# Fitting a helical minibinder to glycine cleavage system protein H

The site on glycine cleavage system protein H, from the TACK group, poses a problem of mixed chemistry. Exposed isoleucine and leucine side chains lie among charged residues and backbone groups able to form hydrogen bonds. A binder has to cover the nonpolar surface without stranding the polar groups beside it.

Target sequence: MRDINIDGYVIPKNLLYSENHVWAKARGDVLVLGVTDFLQKMLGTIISVNFPGNDSPIRRGNPLVWLESLKAVVAILSPINCELMEVNERLREKPCIVNIEPYDEGWIAIVKALNQNDLKVFKSAEEYARAILALSRYEQYQVS

Starting binder, 63 residues: MSEEQIKQAKRILERLKKFAENAGDYIEELEKFSPEEKQKRISQKIQEYIDAAKKLAKIINQN

Folding the sequences together gives this model.
Amino acid sequence: MRDINIDGYVIPKNLLYSENHVWAKARGDVLVLGVTDFLQKMLGTIISVNFPGNDSPIRRGNPLVWLESLKAVVAILSPINCELMEVNERLREKPCIVNIEPYDEGWIAIVKALNQNDLKVFKSAEEYARAILALSRYEQYQVS
Amino acid sequence: MSEEQIKQAKRILERLKKFAENAGDYIEELEKFSPEEKQKRISQKIQEYIDAAKKLAKIINQN
Repeated sequence: MRDINIDGYVIPKNLLYSENHVWAKARGDVLVLGVTDFLQKMLGTIISVNFPGNDSPIRRGNPLVWLESLKAVVAILSPINCELMEVNERLREKPCIVNIEPYDEGWIAIVKALNQNDLKVFKSAEEYARAILALSRYEQYQVS
Repeated sequence: MSEEQIKQAKRILERLKKFAENAGDYIEELEKFSPEEKQKRISQKIQEYIDAAKKLAKIINQN
């Protein structure tokens, strides 16, 4: 299984993707979540990672993590209702792992879906690739 | 400077400090890349720092 590469953005085919640029690696109702290559490039260098310390469960649309770059502080919102199992503690000390290995060592959280039907919110790599390509080409068309 | 401008300047300064504190870790993580890719990533990091520093200077110079 190969990665999709569009406009310099890498999208592994073995993952699931949300509209808010969260990837998921699912095994049953347990998901590893992180940010996509597209999002980390848009944010720039991550200089701080703040896990909000919210009690489980986490509601869809509530923060999994706050990422700070030189440009902004951005909440990465949970795409599903879930139980928080683990956060990647390495990111507290080495935020740059999010930029360098977003799909591997840069994972954000391990969660358990409260309702397995919620996994329907995720898209395939091909669907996600089409979505970000459309955004990129729309911007190019608007500028030219 | 207004209170809003002072808050903004402090925020940028704090971010620049964190960026600098993280620089060693960044360079360490880059060791796995080719020399060409390392140079590209380092150049991008330097530009990010310069852009933030220019924004700070603009705020300070706008009394």

Every structure and every judgment of binding here comes from computation, with no experimental measurement behind it.

In the starting model, binder helix 1 runs from a patch formed by target I47, E68 and L70 to another around target K94, C96 and I100. Binder helix 2 meets target T45. Each design mutates the running best, initially the starting binder, and is compared with it.

## The two ends of the helix 1 interface

Design 1, E29D/F33L, ranks lower than the start. Binder D29 keeps the glutamate's salt bridge to target K94 and its packing on I100, and is no longer close to the like charge of E101. In the loop after helix 1, however, L33 has no steady contact where F33 rests on target I100, and binder K32 loses its packing and salt bridge with target E101. These lost contacts may explain the result, though the mutations are not tested separately.

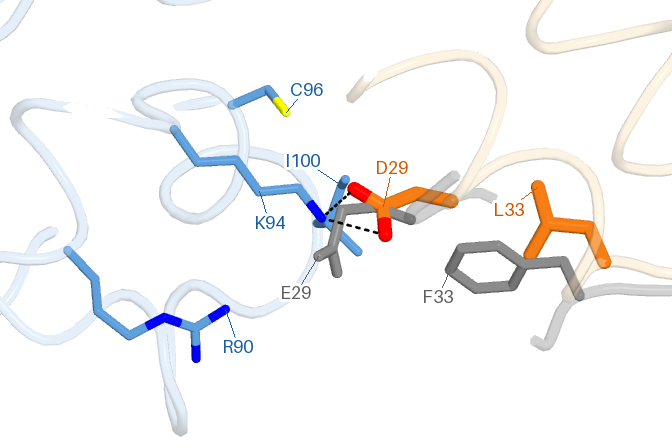
E29D/F33L beside target K94, C96 and I100, with old side chains in gray, new ones in orange and target residues in blue. The close-ups each come from a single predicted structure, whose polar contacts are dashed; only those that persist from model to model count as bonds in the text.

Design 2, R15L, is a predicted loss. Binder R15, in helix 1, lies against target I47, L70 and A72 and forms a salt bridge with E68. Leucine packs only on I47 and E68. In this setting, arginine's combination of a long aliphatic stem and a charged tip appears to suit the patch better.

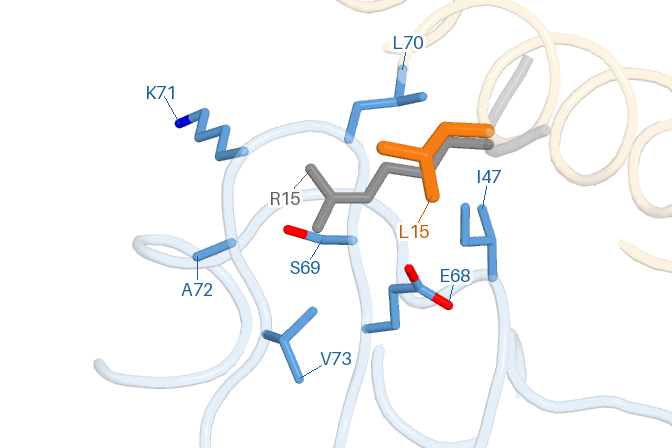
R15L with target I47, E68, L70 and A72.

With R15V, design 3 ranks far lower, and no reliable bound arrangement emerges. Valine cannot replace the arginine's salt bridge to target E68. It is also shorter than leucine and less favorable in a helix, which may be why it fares worse.

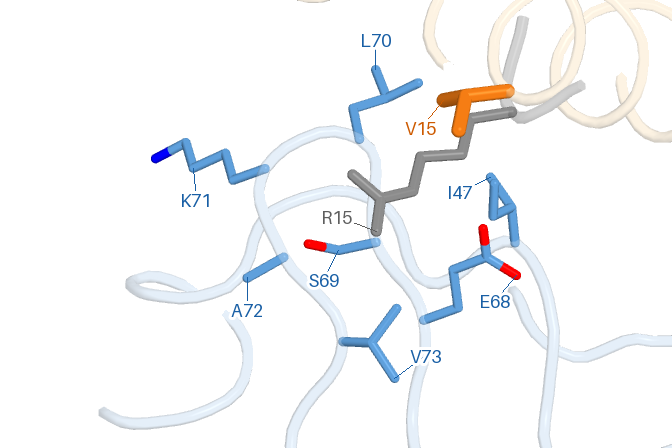
R15V near target I47, E68, L70 and A72.

## The margins near target I100 and L70

Design 4, L30F/A52L, brings a large predicted loss. Binder L30 in helix 1 only grazes target I100, and A52 in helix 2 only grazes L70. With both enlarged, the model cannot place the binder confidently. The added bulk might disturb the binder's own packing, but there are no dependable contacts to show this.

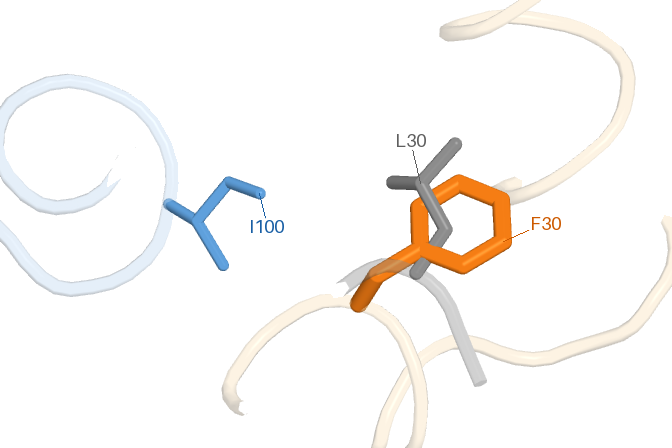
L30F near target I100, with the variant laid onto the earlier design's pose.

Y49H, in design 5, ranks lower. Tyrosine and histidine alike make only marginal contact with target L70 from this helix 2 position, and binder E29 gains a salt bridge to target R90. The contacts do not explain the loss.

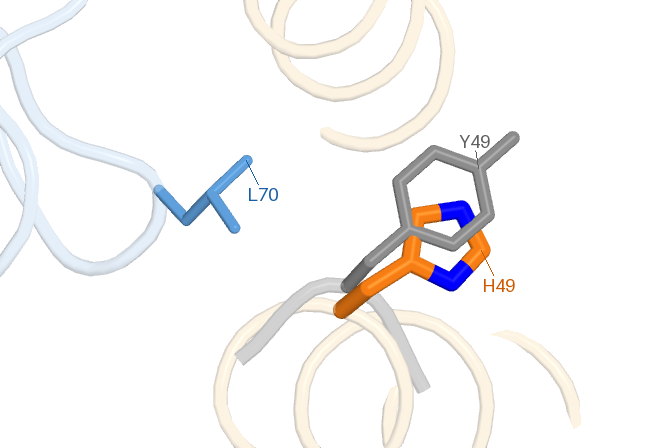
Y49H beside target L70.

Design 6, E29L/L30A, ranks higher and becomes the running best. Binder E29 pairs with target K94 and packs on I100, but also sits near the negative charge of E101. Leucine removes that charge and packs on both I97 and I100. The gain comes even though binder positions 28 and 29 both lose their salt bridges to K94, suggesting that nonpolar cover is more useful here. A30, like the leucine it replaces, hardly reaches I100, and its share of the gain is unresolved.

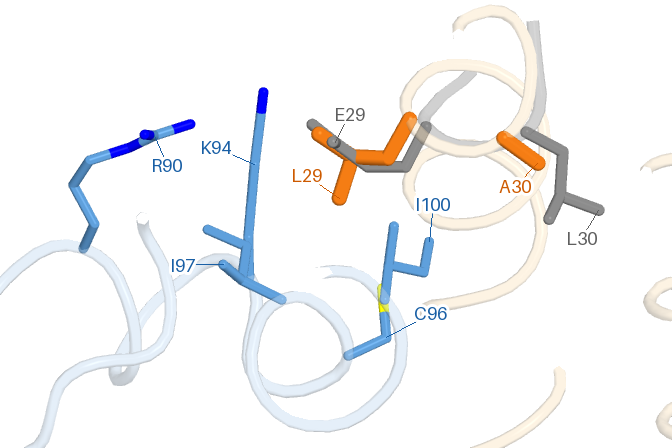
E29L/L30A with target K94, C96, I97 and I100.

Design 7 adds A52K and ranks below design 6. Where alanine only brushes target L70, the lysine packs on it and donates a hydrogen bond to its backbone. These contacts look favorable, so they leave the predicted loss unexplained.

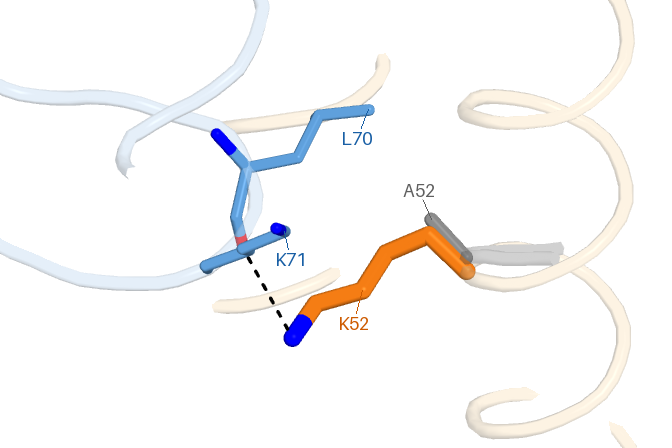
A52K next to target L70 and K71.

## Helix 1 along target E68, I47 and K94

R15K/D25E makes design 8 a predicted loss. Binder K15 packs on target I47, E68 and L70 and forms a hydrogen bond with the S69 backbone, but lacks arginine's E68 salt bridge and A72 contact. Binder E25 keeps the aspartate's packing on target K94 and adds a salt bridge to it. Retaining both charges and gaining that ion pair is not enough, although either mutation could be responsible.

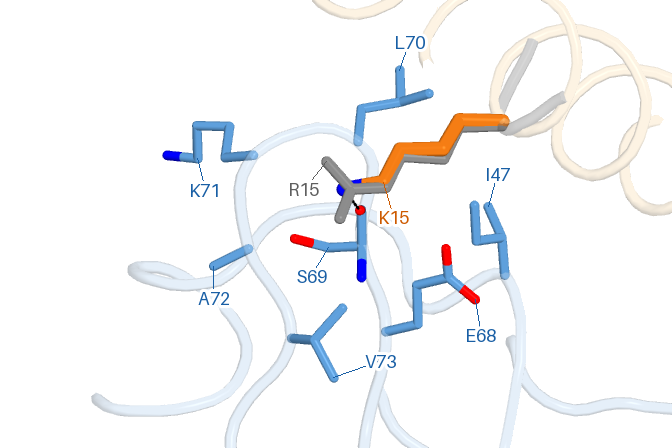
R15K with target I47, E68, S69, L70 and A72.

Design 9, K18S/D25Y, ranks far lower and yields no trustworthy model of the complex. In the running best, binder K18 lies on target I47 and pairs with E68, while D25 rests against target K94. Serine has neither lysine's reach nor its charge, and tyrosine puts a bulky neutral ring in place of a small acid. Either change could unsettle helix 1.

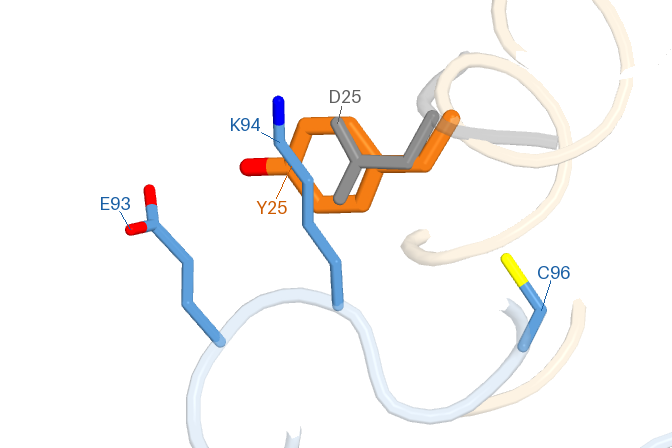
D25Y near target E93, K94 and C96.

A large predicted loss follows N22F/A30L in design 10. Binder N22 forms a hydrogen bond with the backbone of target I47. Phenylalanine packs on I47 and P95 but cannot make that bond, possibly leaving a covered backbone group without a partner. Binder L29 gains contact with target C96, and the restored L30 still has little contact with I100. The missing hydrogen bond is a plausible cause, but the reversal at position 30 may also contribute.

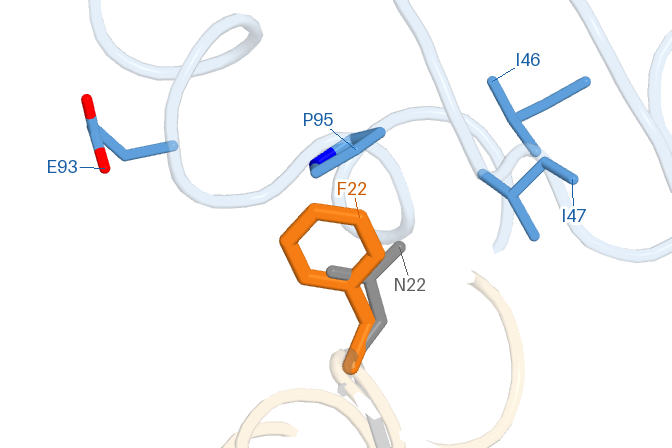
N22F with target I46, I47, E93 and P95.

## Around target T45 and K94

Design 11, K45H/E48R, ranks far below the running best. In helix 2, binder H45 preserves the lysine's packing and hydrogen bond with target T45. Binder E48 forms hydrogen bonds with T45, including its backbone, whereas R48 keeps a bond to T45, loses the backbone interaction and packs on G44. Binder L29 again picks up target C96. A carboxylate can accept a bond from a backbone NH and arginine's side chain cannot, which offers a possible reason for the loss.

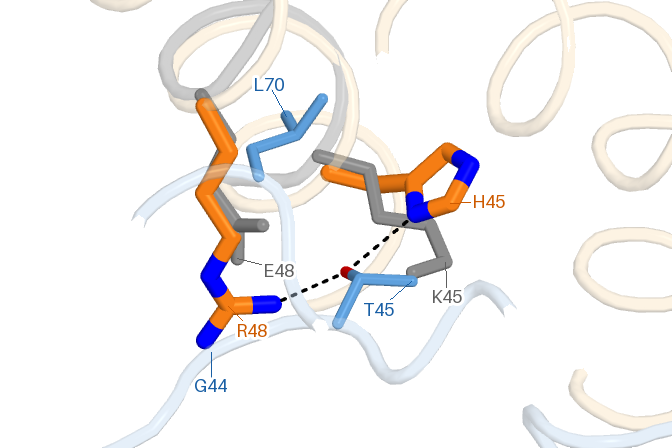
K45H/E48R around target G44, T45 and L70.

F19I/Y26E, in design 12, is also a large predicted loss, with the binder's position left uncertain. Both mutations remove aromatic rings from helix 1: F19 spans target T45, I47 and L70, and Y26 covers C96 and I100. Isoleucine offers less surface, and glutamate brings a charge to a nonpolar patch. At least one of the rings is probably important.

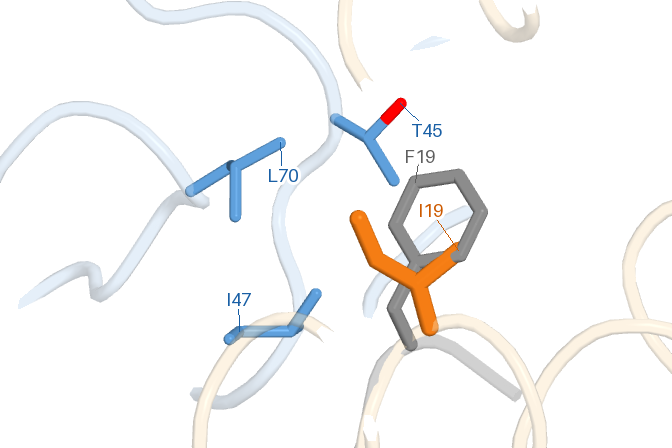
F19I near target T45, I47 and L70.

Design 13, D25G, ranks lower. Binder D25 packs on target K94, while glycine only skims C96. Binder E28 regains its salt bridge to K94, without making up the difference. Lost packing and glycine's tendency to loosen a helix are both reasonable explanations.

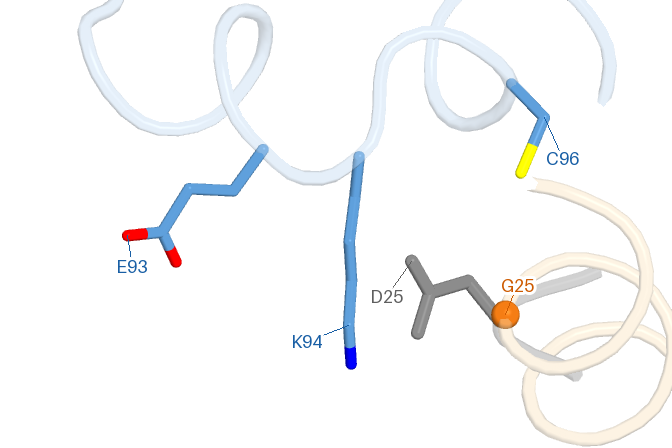
D25G beside target E93, K94 and C96.

K45F gives design 14 a predicted gain, and it replaces design 6 as the running best. Binder F45 packs on target T45 without the lysine's hydrogen bond, and binder K32 gains contact with target I100. The hydrogen bond from position 45 thus appears dispensable. A rigid ring may cover the threonine's nonpolar surface better than a flexible, charged chain.

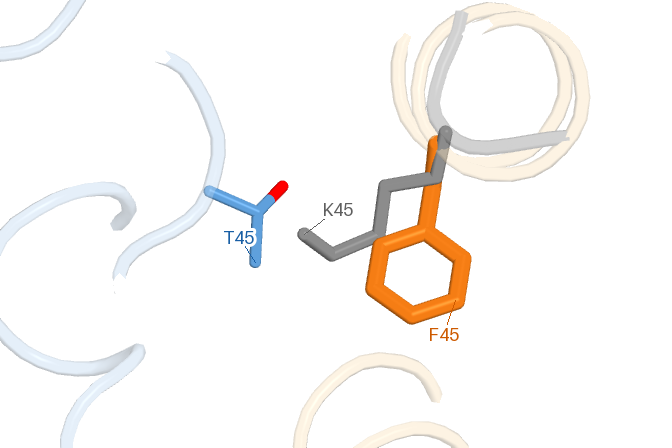
K45F against target T45.

## The edges at target E101, T45 and L70

Design 15, K32V/E48R, ranks far lower than design 14, and no convincing complex is predicted. In the running best, binder K32 packs on target I100 and E101 and forms a salt bridge with E101, which a short, neutral valine cannot do. Binder E48 packs on target G44 and holds T45 through hydrogen bonds. E48R again accompanies a large loss, casting suspicion on it, but it is never tested alone.

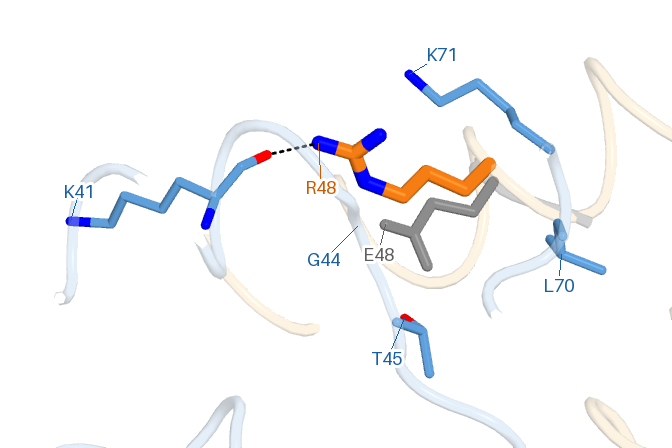
E48R near target K41, G44, T45 and L70.

Design 16, R15L/A52K, ranks higher and becomes the running best. Binder L15 packs only on target E68, giving up arginine's salt bridge and its contacts with I47, L70 and A72. Binder K52 keeps the packing on L70 that A52 has in design 14 and adds a hydrogen bond to the L70 backbone. Elsewhere, binder E28 regains its salt bridge to target K94, while binder N22 loses contact with target P95 and K32 with I100.

Each mutation is a predicted loss alone, in an earlier background without F45. Perhaps K52 takes over at L70 as position 15 withdraws, but the designs do not separate such cooperation from an effect of the changed background.

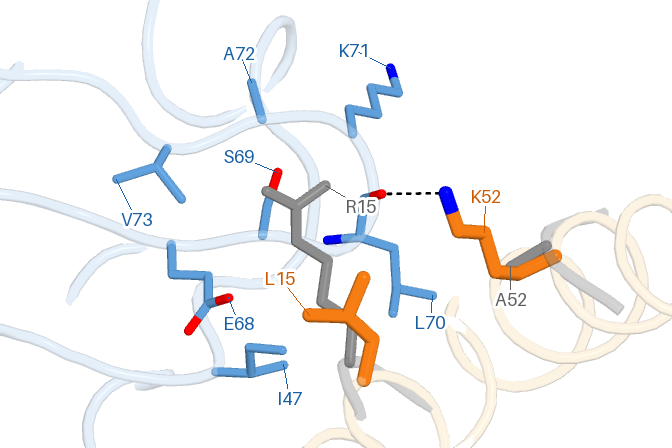
R15L/A52K with target I47, E68, L70 and A72.

## What the predictions favor

Design 16 is the best overall. It carries R15L/E29L/L30A/K45F/A52K, ranks far higher than the start and has a confidently predicted interface.

Final binder: MSEEQIKQAKRILELLKKFAENAGDYIELAEKFSPEEKQKRISQFIQEYIDKAKKLAKIINQN

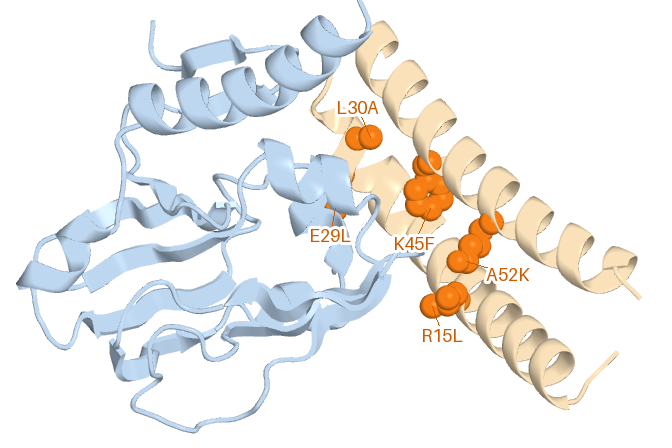
The whole final complex, with the target in pale blue, the binder in pale orange and side chains that differ from the start as orange spheres.

The predictions favor broad nonpolar cover. Binder F19 lies across target T45, I47 and L70, and F45 adds a ring against T45. Binder Y26, L29 and F33 share the patch formed by target C96, I97 and I100, with a small alanine at neighboring position 30.

Polar side chains are favored where they meet specific partners. Binder N22, E48 and K52 form hydrogen bonds with the backbone at target I47, T45 and L70, respectively. Binder R11 and K18 pair with target E68, and K32 with E101, while the acidic D25 and E28 meet target K94. At binder position 15, arginine is preferred to leucine in the starting context, and leucine is a gain only alongside K52 and F45.

The predictions argue against valine at binder position 15, glycine at 25 and histidine at 49. On the weaker evidence of paired mutations, they also discourage removing the rings at 19, 26 and 33, shortening K18 or K32, enlarging position 30, and giving up the backbone hydrogen bonds of N22 and E48. An added salt bridge or hydrogen bond does not by itself ensure a predicted gain, so each needs to be judged together with the packing around it.